# Nanobody design against a Bacillaceae glutaredoxin family protein

Target, a glutaredoxin family protein: MNKKKLVMYSKDQCHLCKKAKEAVQPLLEEFDLIFEEIDIYQDDELIERYSLMIPVVEYEGEMLLYGQVTKDSLRKRLLKQMPID

Starting nanobody binder, numbered sequentially: QVQLQESGGGLVQAGGSLRLSCAASGRVDDLFSMGWYRQAPGKERELVATIFDDGDIIYADSVRGRFTIARDNAKNTVYLQMNSLNPEDTAVYYCNAFKFLPRRPGPKPYWGQGTQVTVSS

In silico complex, binder last:
């Protein structure tokens, strides 16, 4: 089974990250996706790269959105990454 | 290799308006997003508005309905129209751009020097 993956870069005590996680939940079932959350404070490179952007949501290595993530905005971006034909 | 230049900041009375501009130069053909962050004294830098490469726009809740971001594709310039300003909007406003680098996870951030916006009561 080769389910596609959403990855969210986040941290603890992050209000926007909590809202983004809520926005992601219904899309996981709609698009049959695996979800992985990564705490950027585990890695100094991740802190340097993402600390001002979190939450950052990626689909299969491609960034979809960052900062303020809503279900509708994320869904629109997901659909652009998927083949039409 | 992206350079960002802000302009349009200044002093304004509460209830007033300002329009910020940010011109991008250098290798700008593949920018993922352009937008604005702000930082008030003693606070963390926060997202204000972002316009993505496909035209999608995101606003922070605190500015929704009052601020409008727009992009001039011909000039690689983004604008932030700020209406109904209040003293809580006082901050240094930073232009930001992200450029996707296929060899690395996530886009690389570029920042302007910042422009001061001060809203007097």
């Amino acid at each position: 089974m080769n389910k596609k993956k959403l990855v969210m870069y986040s941290k603890d005590q992050c209000h926007l990250c909590k809202k983004a996680k809520e926005a992601v939940q219904p899309l996981l079932e709609e698009f049959d996706l695996i979800f992985e959350e990564i705490d950027i404070y585990q890695d100094d490179e991740l802190i340097e790269r993402y600390s001002l952007m979190i939450p950052v949501v990626e689909y299969e290595g491609e960034m979809l959105l960052y900062g303020q993530v809503t279900k509708d905005s994320l869904r629109k971006r997901l659909l652009k990454q998927m083949p039409i034909d | 290799q992206v350079q960002l230049q802000e302009s349009g900041g200044g002093l304004v009375q509460a209830g007033g308006s300002l329009r910020l501009s940010c011109a991008a130069s250098g290798r700008v053909d593949d920018l993922f997003s352009m937008g604005w962050y702000r930082q008030a004294p003693g606070k963390e830098r926060e997202l204000v508005a972002t316009i993505f490469d496909d035209g999608d726009i995101i606003y922070a809740d605190s500015v929704r309905g009052r601020f409008t971001i727009a992009r001039d594709n011909a000039k690689n310039t983004v604008y932030l129209q700020m209406n109904s300003l209040n003293p809580e909007d006082t901050a240094v406003y930073y232009c930001n751009a992200f450029k996707f680098l296929p060899r690395r996870p996530g886009p690389k951030p570029y920042w302007g020097q910042g422009t001061q916006v001060t809203v007097s009561s």

All structures and binding outcomes here are computed, and none has been checked by experiment.

## Round 1: tyrosine in place of Phe100

Q: Tell me plainly whether tyrosine in place of the binder's Phe100 helps or harms predicted binding.

A: Neither, really. This CDR3 phenylalanine has no stable contact, whereas tyrosine hydrogen-bonds to target Glu62 and the backbone of Met63. Losses elsewhere, including binder Phe32 and Phe52 packing against target Tyr66, may offset that. The starting design remains the running best.

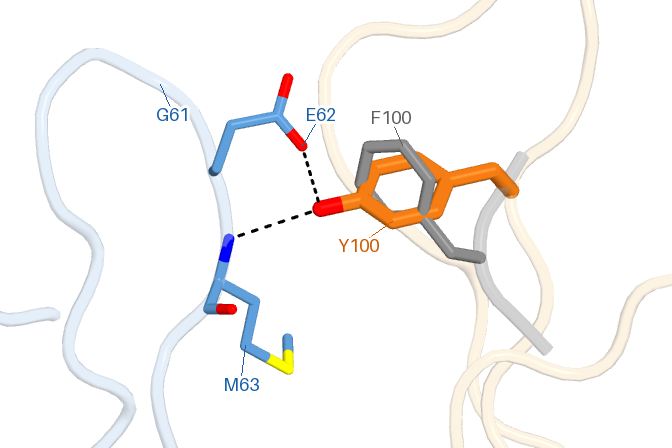
Tyrosine (orange) in place of Phe100 (gray), with target Glu62 and Met63 (blue). These views use one predicted model apiece and draw its polar contacts as dashes; the description keeps to bonds found in a majority of the models.

## Round 2: glutamine in place of Pro107

Q: Will this CDR3 glutamine let the binder engage the target more strongly?

A: No, about as strongly, by prediction. Proline rests against target Met53 and Met63, while glutamine only grazes Arg49. Binder Phe98 picks up target Met63, perhaps compensating. The change is dropped.

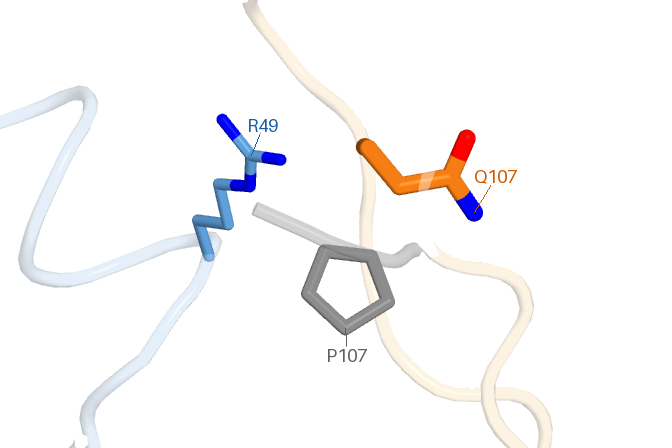
Glutamine in place of Pro107 near target Arg49, with the old binder overlaid on the new pose.

## Round 3: tyrosine in place of Asp54, phenylalanine in place of Gly106

Q: Do these two changes reduce the binder's predicted affinity?

A: Yes, they reduce it, and are discarded. Binder Asp54, in CDR2, forms salt bridges with target Arg77 and Lys80, which uncharged tyrosine cannot do. Binder Gly106 only brushes target Tyr50. The lost charge is a plausible cause, but the variant has no reliable pose and neither change is tested alone.

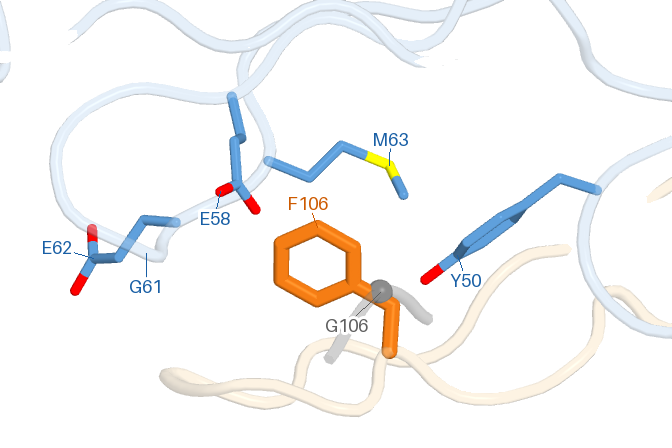
Phenylalanine in place of Gly106, with target Tyr50, Glu62 and Met63.

## Round 4: glutamine in place of Phe100, aspartate in place of Arg104

Q: Tell me plainly whether this CDR3 pair helps or harms the binder's modelled binding.

A: Neither, really. The glutamine just skims target Glu62 and Met63. Binder position 104 makes no lasting contact with either charge, which may be why reversing it shows little effect. Neither change is kept.

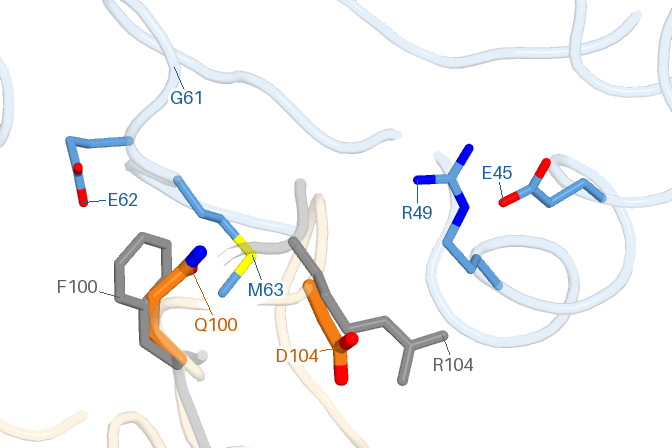
Glutamine in place of Phe100 and aspartate in place of Arg104, with target Arg49, Glu62 and Met63.

## Round 5: asparagine in place of Pro107

Q: Will this asparagine let the binder engage the target more strongly?

A: No, predicted binding is about as strong. Proline's packing on target Met53 and Met63 gives way to a backbone hydrogen bond with Arg49. Binder Pro109 and Phe98 take over the methionines, suggesting that CDR3 can cover them in several ways. Proline stays.

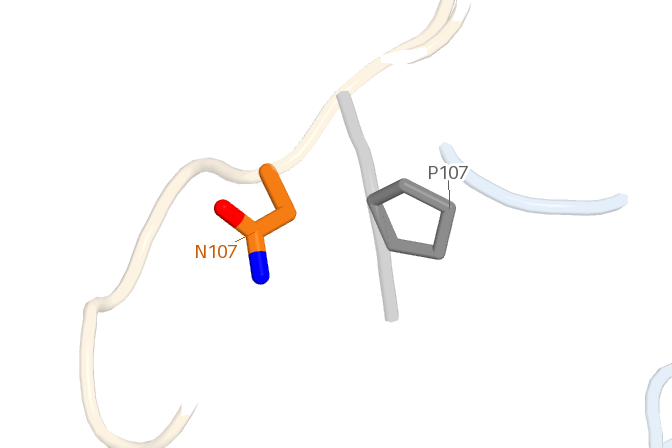
Asparagine in place of Pro107, with the old binder overlaid on the new pose.

## Round 6: arginine in place of Asp56, proline in place of Phe100, serine in place of Pro105, phenylalanine in place of Pro107

Q: Do these four changes reduce the binder's computed affinity?

A: Yes, they reduce it, and all are dropped. Binder Asp56 pairs with target Lys76, which arginine would probably repel. The replaced prolines touch target Arg49, Met53 and Met63, and moving prolines around may reshape CDR3. No dependable pose emerges, so the cause is uncertain.

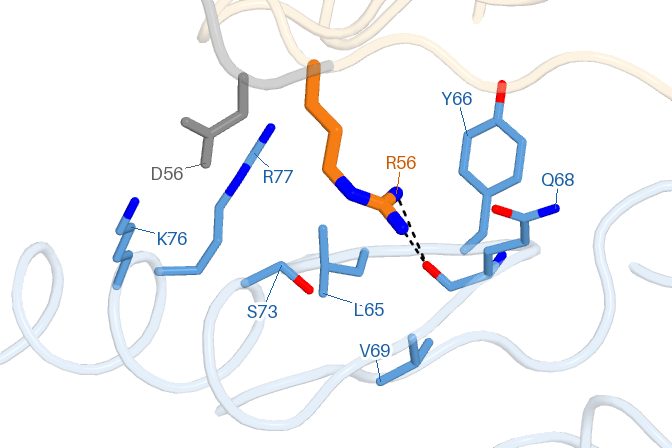
Arginine in place of Asp56, with target Lys76 and Arg77.

## Round 7: glutamine in place of Phe52

Q: Tell me plainly whether this CDR2 glutamine helps or harms the binder's predicted binding.

A: It harms it. The binder's ring lies against target Leu65, Tyr66 and Arg77, a surface that flexible, polar glutamine probably covers poorly. The variant's placement is uncertain, and phenylalanine stays.

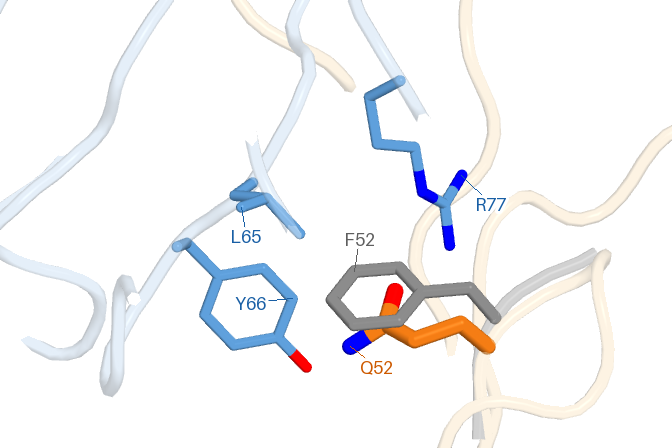
Glutamine in place of Phe52, with target Leu65, Tyr66 and Arg77.

## Round 8: leucine in place of Phe98

Q: Will this CDR3 leucine let the binder engage the target more strongly?

A: Yes, more strongly, in the model. Leucine keeps phenylalanine's contacts with target Met53 and Tyr66 and adds Met63. Binder Tyr37 also reaches target Tyr66, although binder Asp53 loses its salt bridge to target Arg77. Better overall seating on this hydrophobic patch may explain the gain. This becomes the running best.

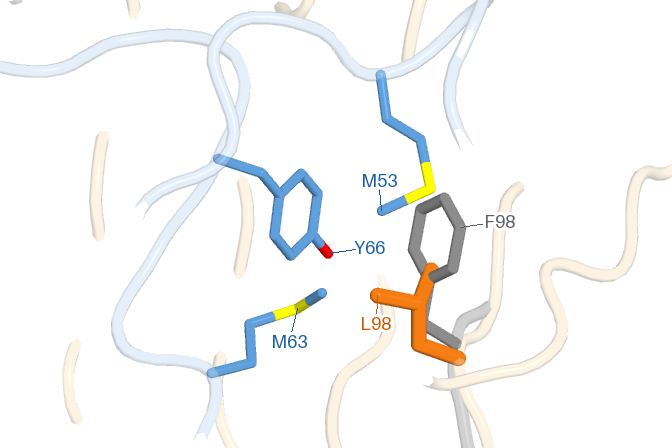
Leucine in place of Phe98, with target Met53, Met63 and Tyr66.

## Round 9: leucine in place of Ser33

Q: Does this CDR1 leucine reduce the binder's predicted affinity?

A: Yes, sharply, and it is rejected. Serine hydrogen-bonds to Tyr66 on a target strand. Leucine's side chain cannot, and its bulk may crowd the ring, though there is no trustworthy pose to show this.

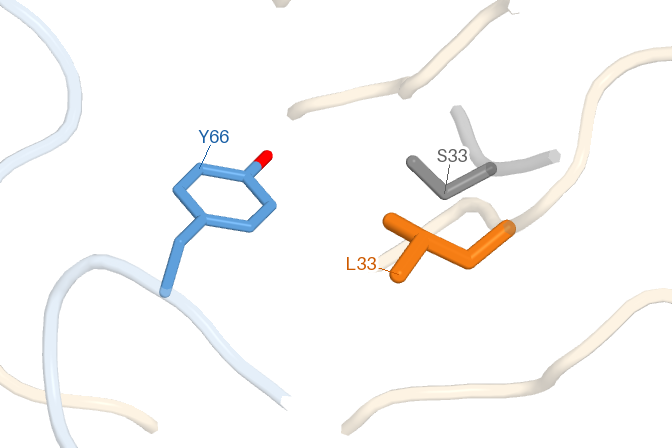
Leucine in place of Ser33, with target Tyr66.

## Round 10: valine in place of Ser33

Q: Tell me plainly whether valine at this binder position helps or harms modelled binding.

A: It harms it greatly, again leaving the pose unresolved. Valine is nearer serine's size but also lacks the hydroxyl that bonds to target Tyr66, suggesting that polarity matters here. Serine stays.

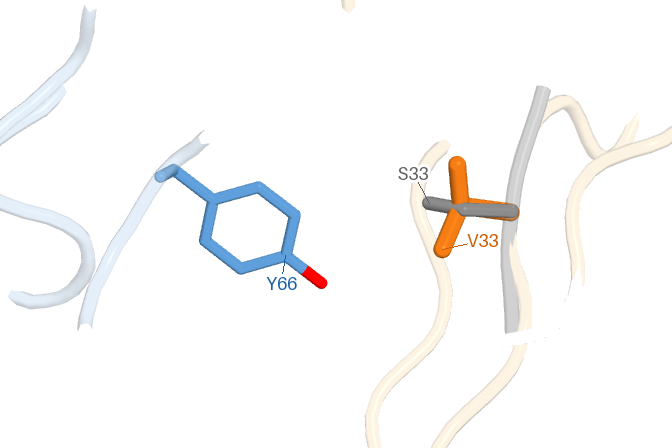
Valine in place of Ser33, with target Tyr66.

## Round 11: tryptophan in place of Gly106

Q: Will this CDR3 tryptophan let the binder engage the target more strongly?

A: Yes, more strongly, by prediction. Glycine hardly reaches Arg49 and Tyr50 on a target helix, whereas tryptophan packs against Arg49, and broad aromatic rings often suit arginine. Binder Pro105 loses a backbone hydrogen bond to that arginine, but binder Arg104 no longer holds a like charge near it, which may also help. The running best now carries Trp106.

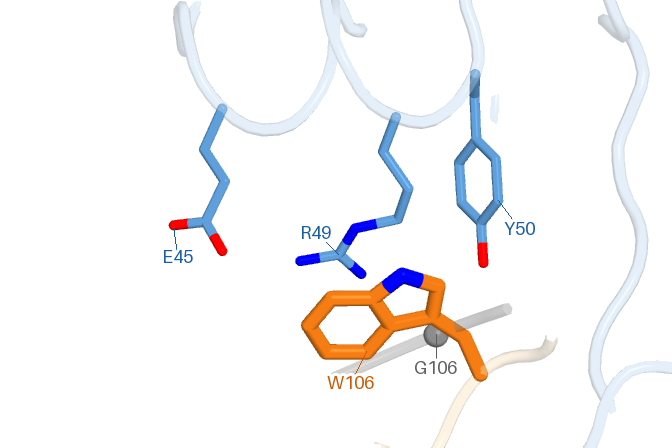
Tryptophan in place of Gly106, with target Arg49 and Tyr50.

## Round 12: tyrosine in place of Phe52, tyrosine in place of Leu98

Q: Do these two tyrosines reduce the binder's computed affinity?

A: Yes, steeply, and the pair is set aside. Binder Tyr52 keeps target Leu65 and Arg77, and adds packing and a backbone hydrogen bond at Tyr66. Binder Tyr98 keeps target Met53 and Met63 but loses Tyr66, and the salt bridge from binder Glu44 to target Lys11 disappears. These mixed shifts do not readily explain so large a fall.

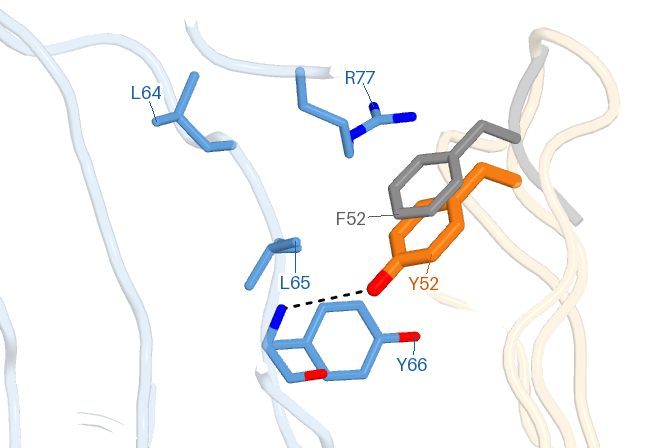
Tyrosine in place of Phe52, with target Leu65, Tyr66 and Arg77.

## Round 13: tyrosine in place of Phe52, serine in place of Ile58

Q: Tell me plainly whether this CDR2 pair helps or harms the binder's predicted binding.

A: It helps. Binder Tyr52 again packs on target Tyr66 and bonds to its backbone, while binder Phe32 and Ser33 also close against that ring. Position 58 gives up packing on target Leu65 and Ser73 and only grazes Gln68. A snugger fit around Tyr66 may be responsible, but neither change can be credited alone. Both enter the running best.

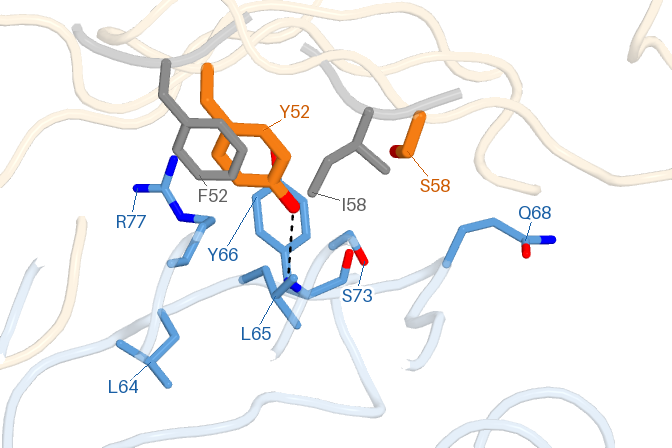
Tyrosine in place of Phe52 and serine in place of Ile58, with target Leu65, Tyr66, Gln68 and Arg77.

## Round 14: histidine in place of Ser33, tyrosine in place of Leu98, histidine in place of Phe100, leucine in place of Trp106

Q: Will these four changes let the binder engage the target more strongly?

A: No, far less strongly, in the model, and none is kept. Binder His33 preserves serine's contacts with target Tyr66, but binder Tyr98 and Phe32 lose that ring. Binder His100 trades target Met63 for Glu62, Leu106 swaps packing on target Arg49 for a backbone hydrogen bond, and Pro107 leaves both target methionines. The combined loss of packing may outweigh the new polar bonds.

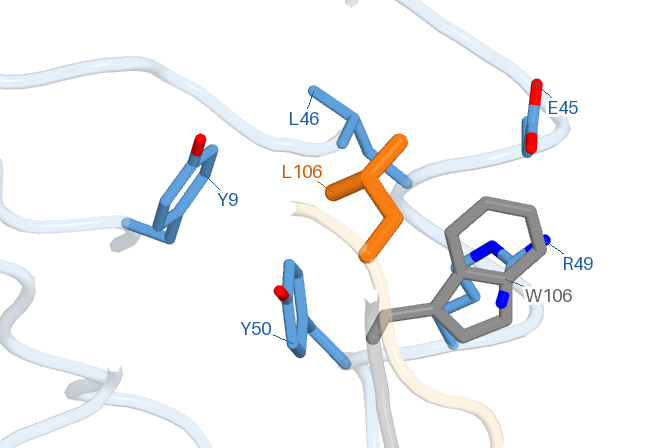
Leucine in place of Trp106, with target Arg49 and Tyr50.

## Round 15: phenylalanine in place of Ser33, phenylalanine in place of Tyr52, arginine in place of Asp53, leucine in place of Tyr59

Q: Does this set of changes reduce the binder's predicted affinity?

A: Yes, severely, and it is discarded. The phenylalanines remove hydroxyls from binder residues that hydrogen-bond to target Tyr66. Arginine puts a like charge where aspartate pairs with target Arg77, while binder Tyr59 has only a glancing contact with target Gln68 to lose. Without a credible pose, the causes cannot be separated.

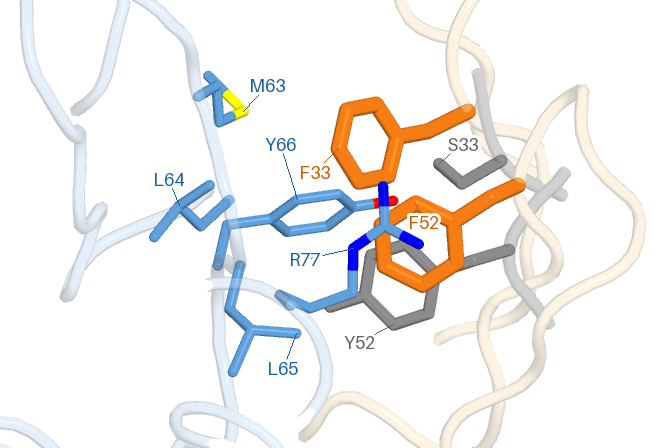
Phenylalanine in place of both Tyr52 and Ser33, with target Leu65, Tyr66 and Arg77.

## Round 16: tyrosine in place of Asp53, tyrosine in place of Leu98, glycine in place of Pro105, serine in place of Pro109

Q: Tell me plainly whether these four changes help or harm the binder's computed binding.

A: They help, though the contacts do not show why. Binder Tyr53 gives up a salt bridge and only brushes target Arg77. Positions 105 and 109 have no persistent contact before or after. Binder Tyr98 holds target Met53 and Tyr66 as leucine does, unlike in rounds 12 and 14, perhaps because removing prolines lets CDR3 settle differently. All four join the running best.

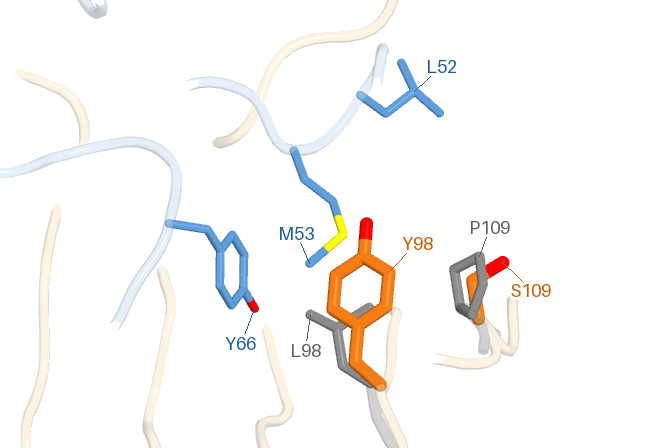
Tyrosine in place of Leu98 and serine in place of Pro109, with target Leu52, Met53 and Tyr66.

## Round 17: arginine in place of Tyr52

Q: Will this CDR2 arginine let the binder engage the target more strongly?

A: No, much less strongly, by prediction. It removes the ring that lies on target Leu65, Tyr66 and Arg77 and probably brings a positive charge beside Arg77, though the pose is doubtful. Tyrosine stays.

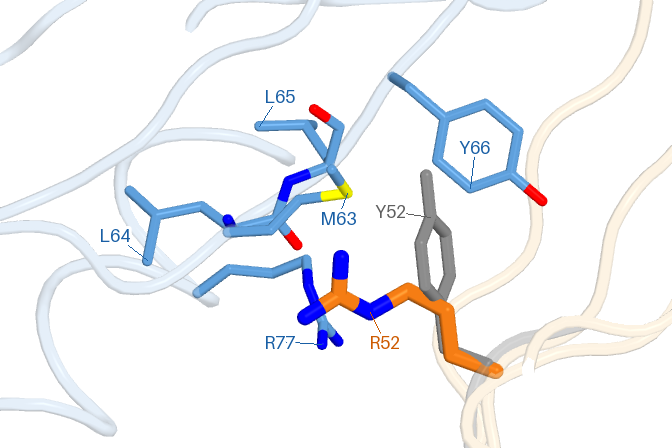
Arginine in place of Tyr52, overlaid on the earlier pose, with target Leu65, Tyr66 and Arg77.

## Round 18: serine in place of Tyr52

Q: Does serine at this binder position reduce modelled affinity?

A: Yes, drastically, with no convincing pose. Serine has a hydroxyl but is presumably too short to reproduce tyrosine's packing or its bond to the backbone of target Tyr66. Together with glutamine and arginine, this points to a need for the ring. The change is dropped.

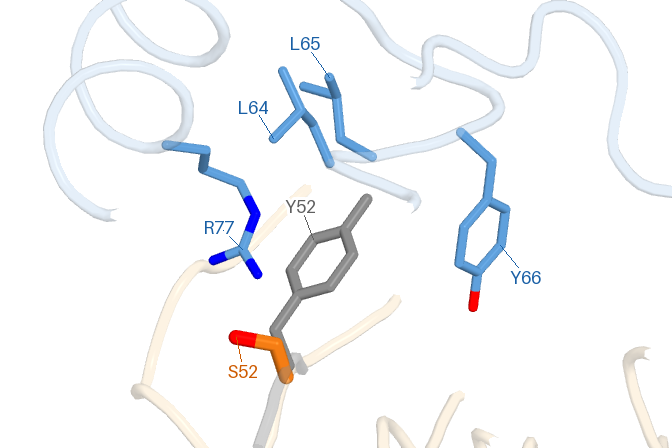
Serine in place of Tyr52, overlaid on the earlier pose, with target Leu65, Tyr66 and Arg77.

## Round 19: methionine in place of Phe32, methionine in place of Tyr98

Q: Tell me plainly whether these two methionines help or harm the binder's predicted binding.

A: They harm it greatly and are not kept. Binder Met98 retains target Met53 and Tyr66 and adds Met63, but binder Met32, in CDR1, keeps only Met63 and loses Tyr66. Binder Ser33 stops packing on that ring, and framework Tyr37 lets go of target Leu52. The interface seems to loosen, though neither change is isolated.

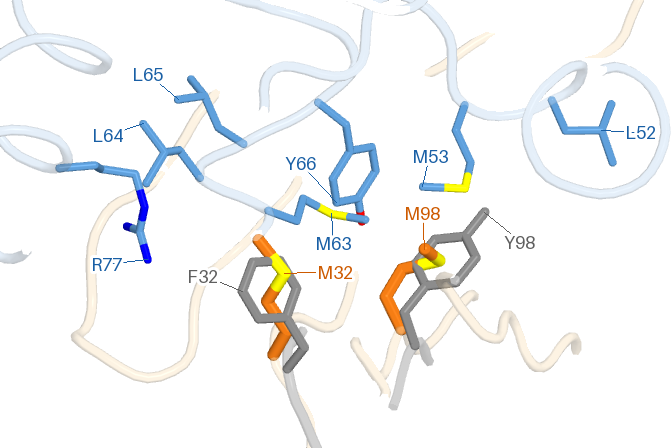
Methionine in place of both Tyr98 and Phe32, with target Leu52, Met53, Met63 and Tyr66.

## The overall best design

The round 16 design is the best, with a confidently modelled interface and far better predicted binding than the start. It carries Tyr52, Tyr53, Ser58, Tyr98, Gly105, Trp106 and Ser109.

Final sequence: QVQLQESGGGLVQAGGSLRLSCAASGRVDDLFSMGWYRQAPGKERELVATIYYDGDISYADSVRGRFTIARDNAKNTVYLQMNSLNPEDTAVYYCNAYKFLPRRGWPKSYWGQGTQVTVSS

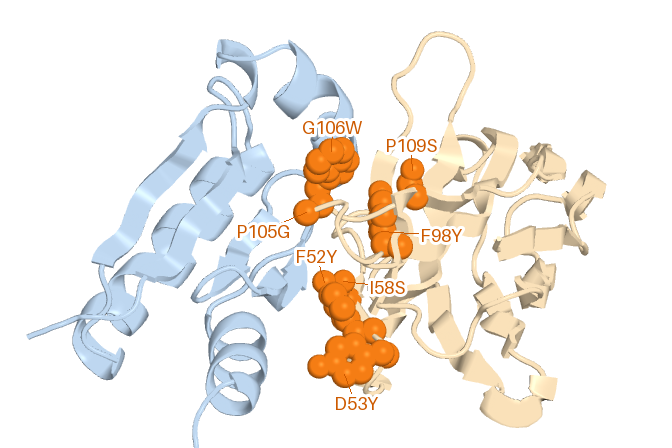
The final complex, with the target pale blue, the binder pale orange and side chains that differ from the start as orange spheres.

## What this target wants from a binder

The predictions favor enclosing target Tyr66, with Phe32 against it, a hydrogen-bonding serine at binder position 33, and an aromatic ring at 52, where tyrosine also bonds to the target's backbone. Target Met53 and Tyr66 suit hydrophobic packing from binder position 98, through leucine or, depending on the surrounding changes, tyrosine.

Around this center, the models favor tryptophan at binder position 106 against target Arg49, framework Tyr37 and Trp111 on target Leu52, and acidic Asp54 and Asp56 facing target Lys76, Arg77 and Lys80. Binder positions 100, 104 and 107 appear more tolerant.

The predictions argue against nonpolar side chains at binder position 33, losing the ring at 52 and, less certainly, positive charges in CDR2 facing the target's basic helix. An added hydrogen bond does not by itself ensure better predicted binding, especially when packing around target Tyr66 is lost.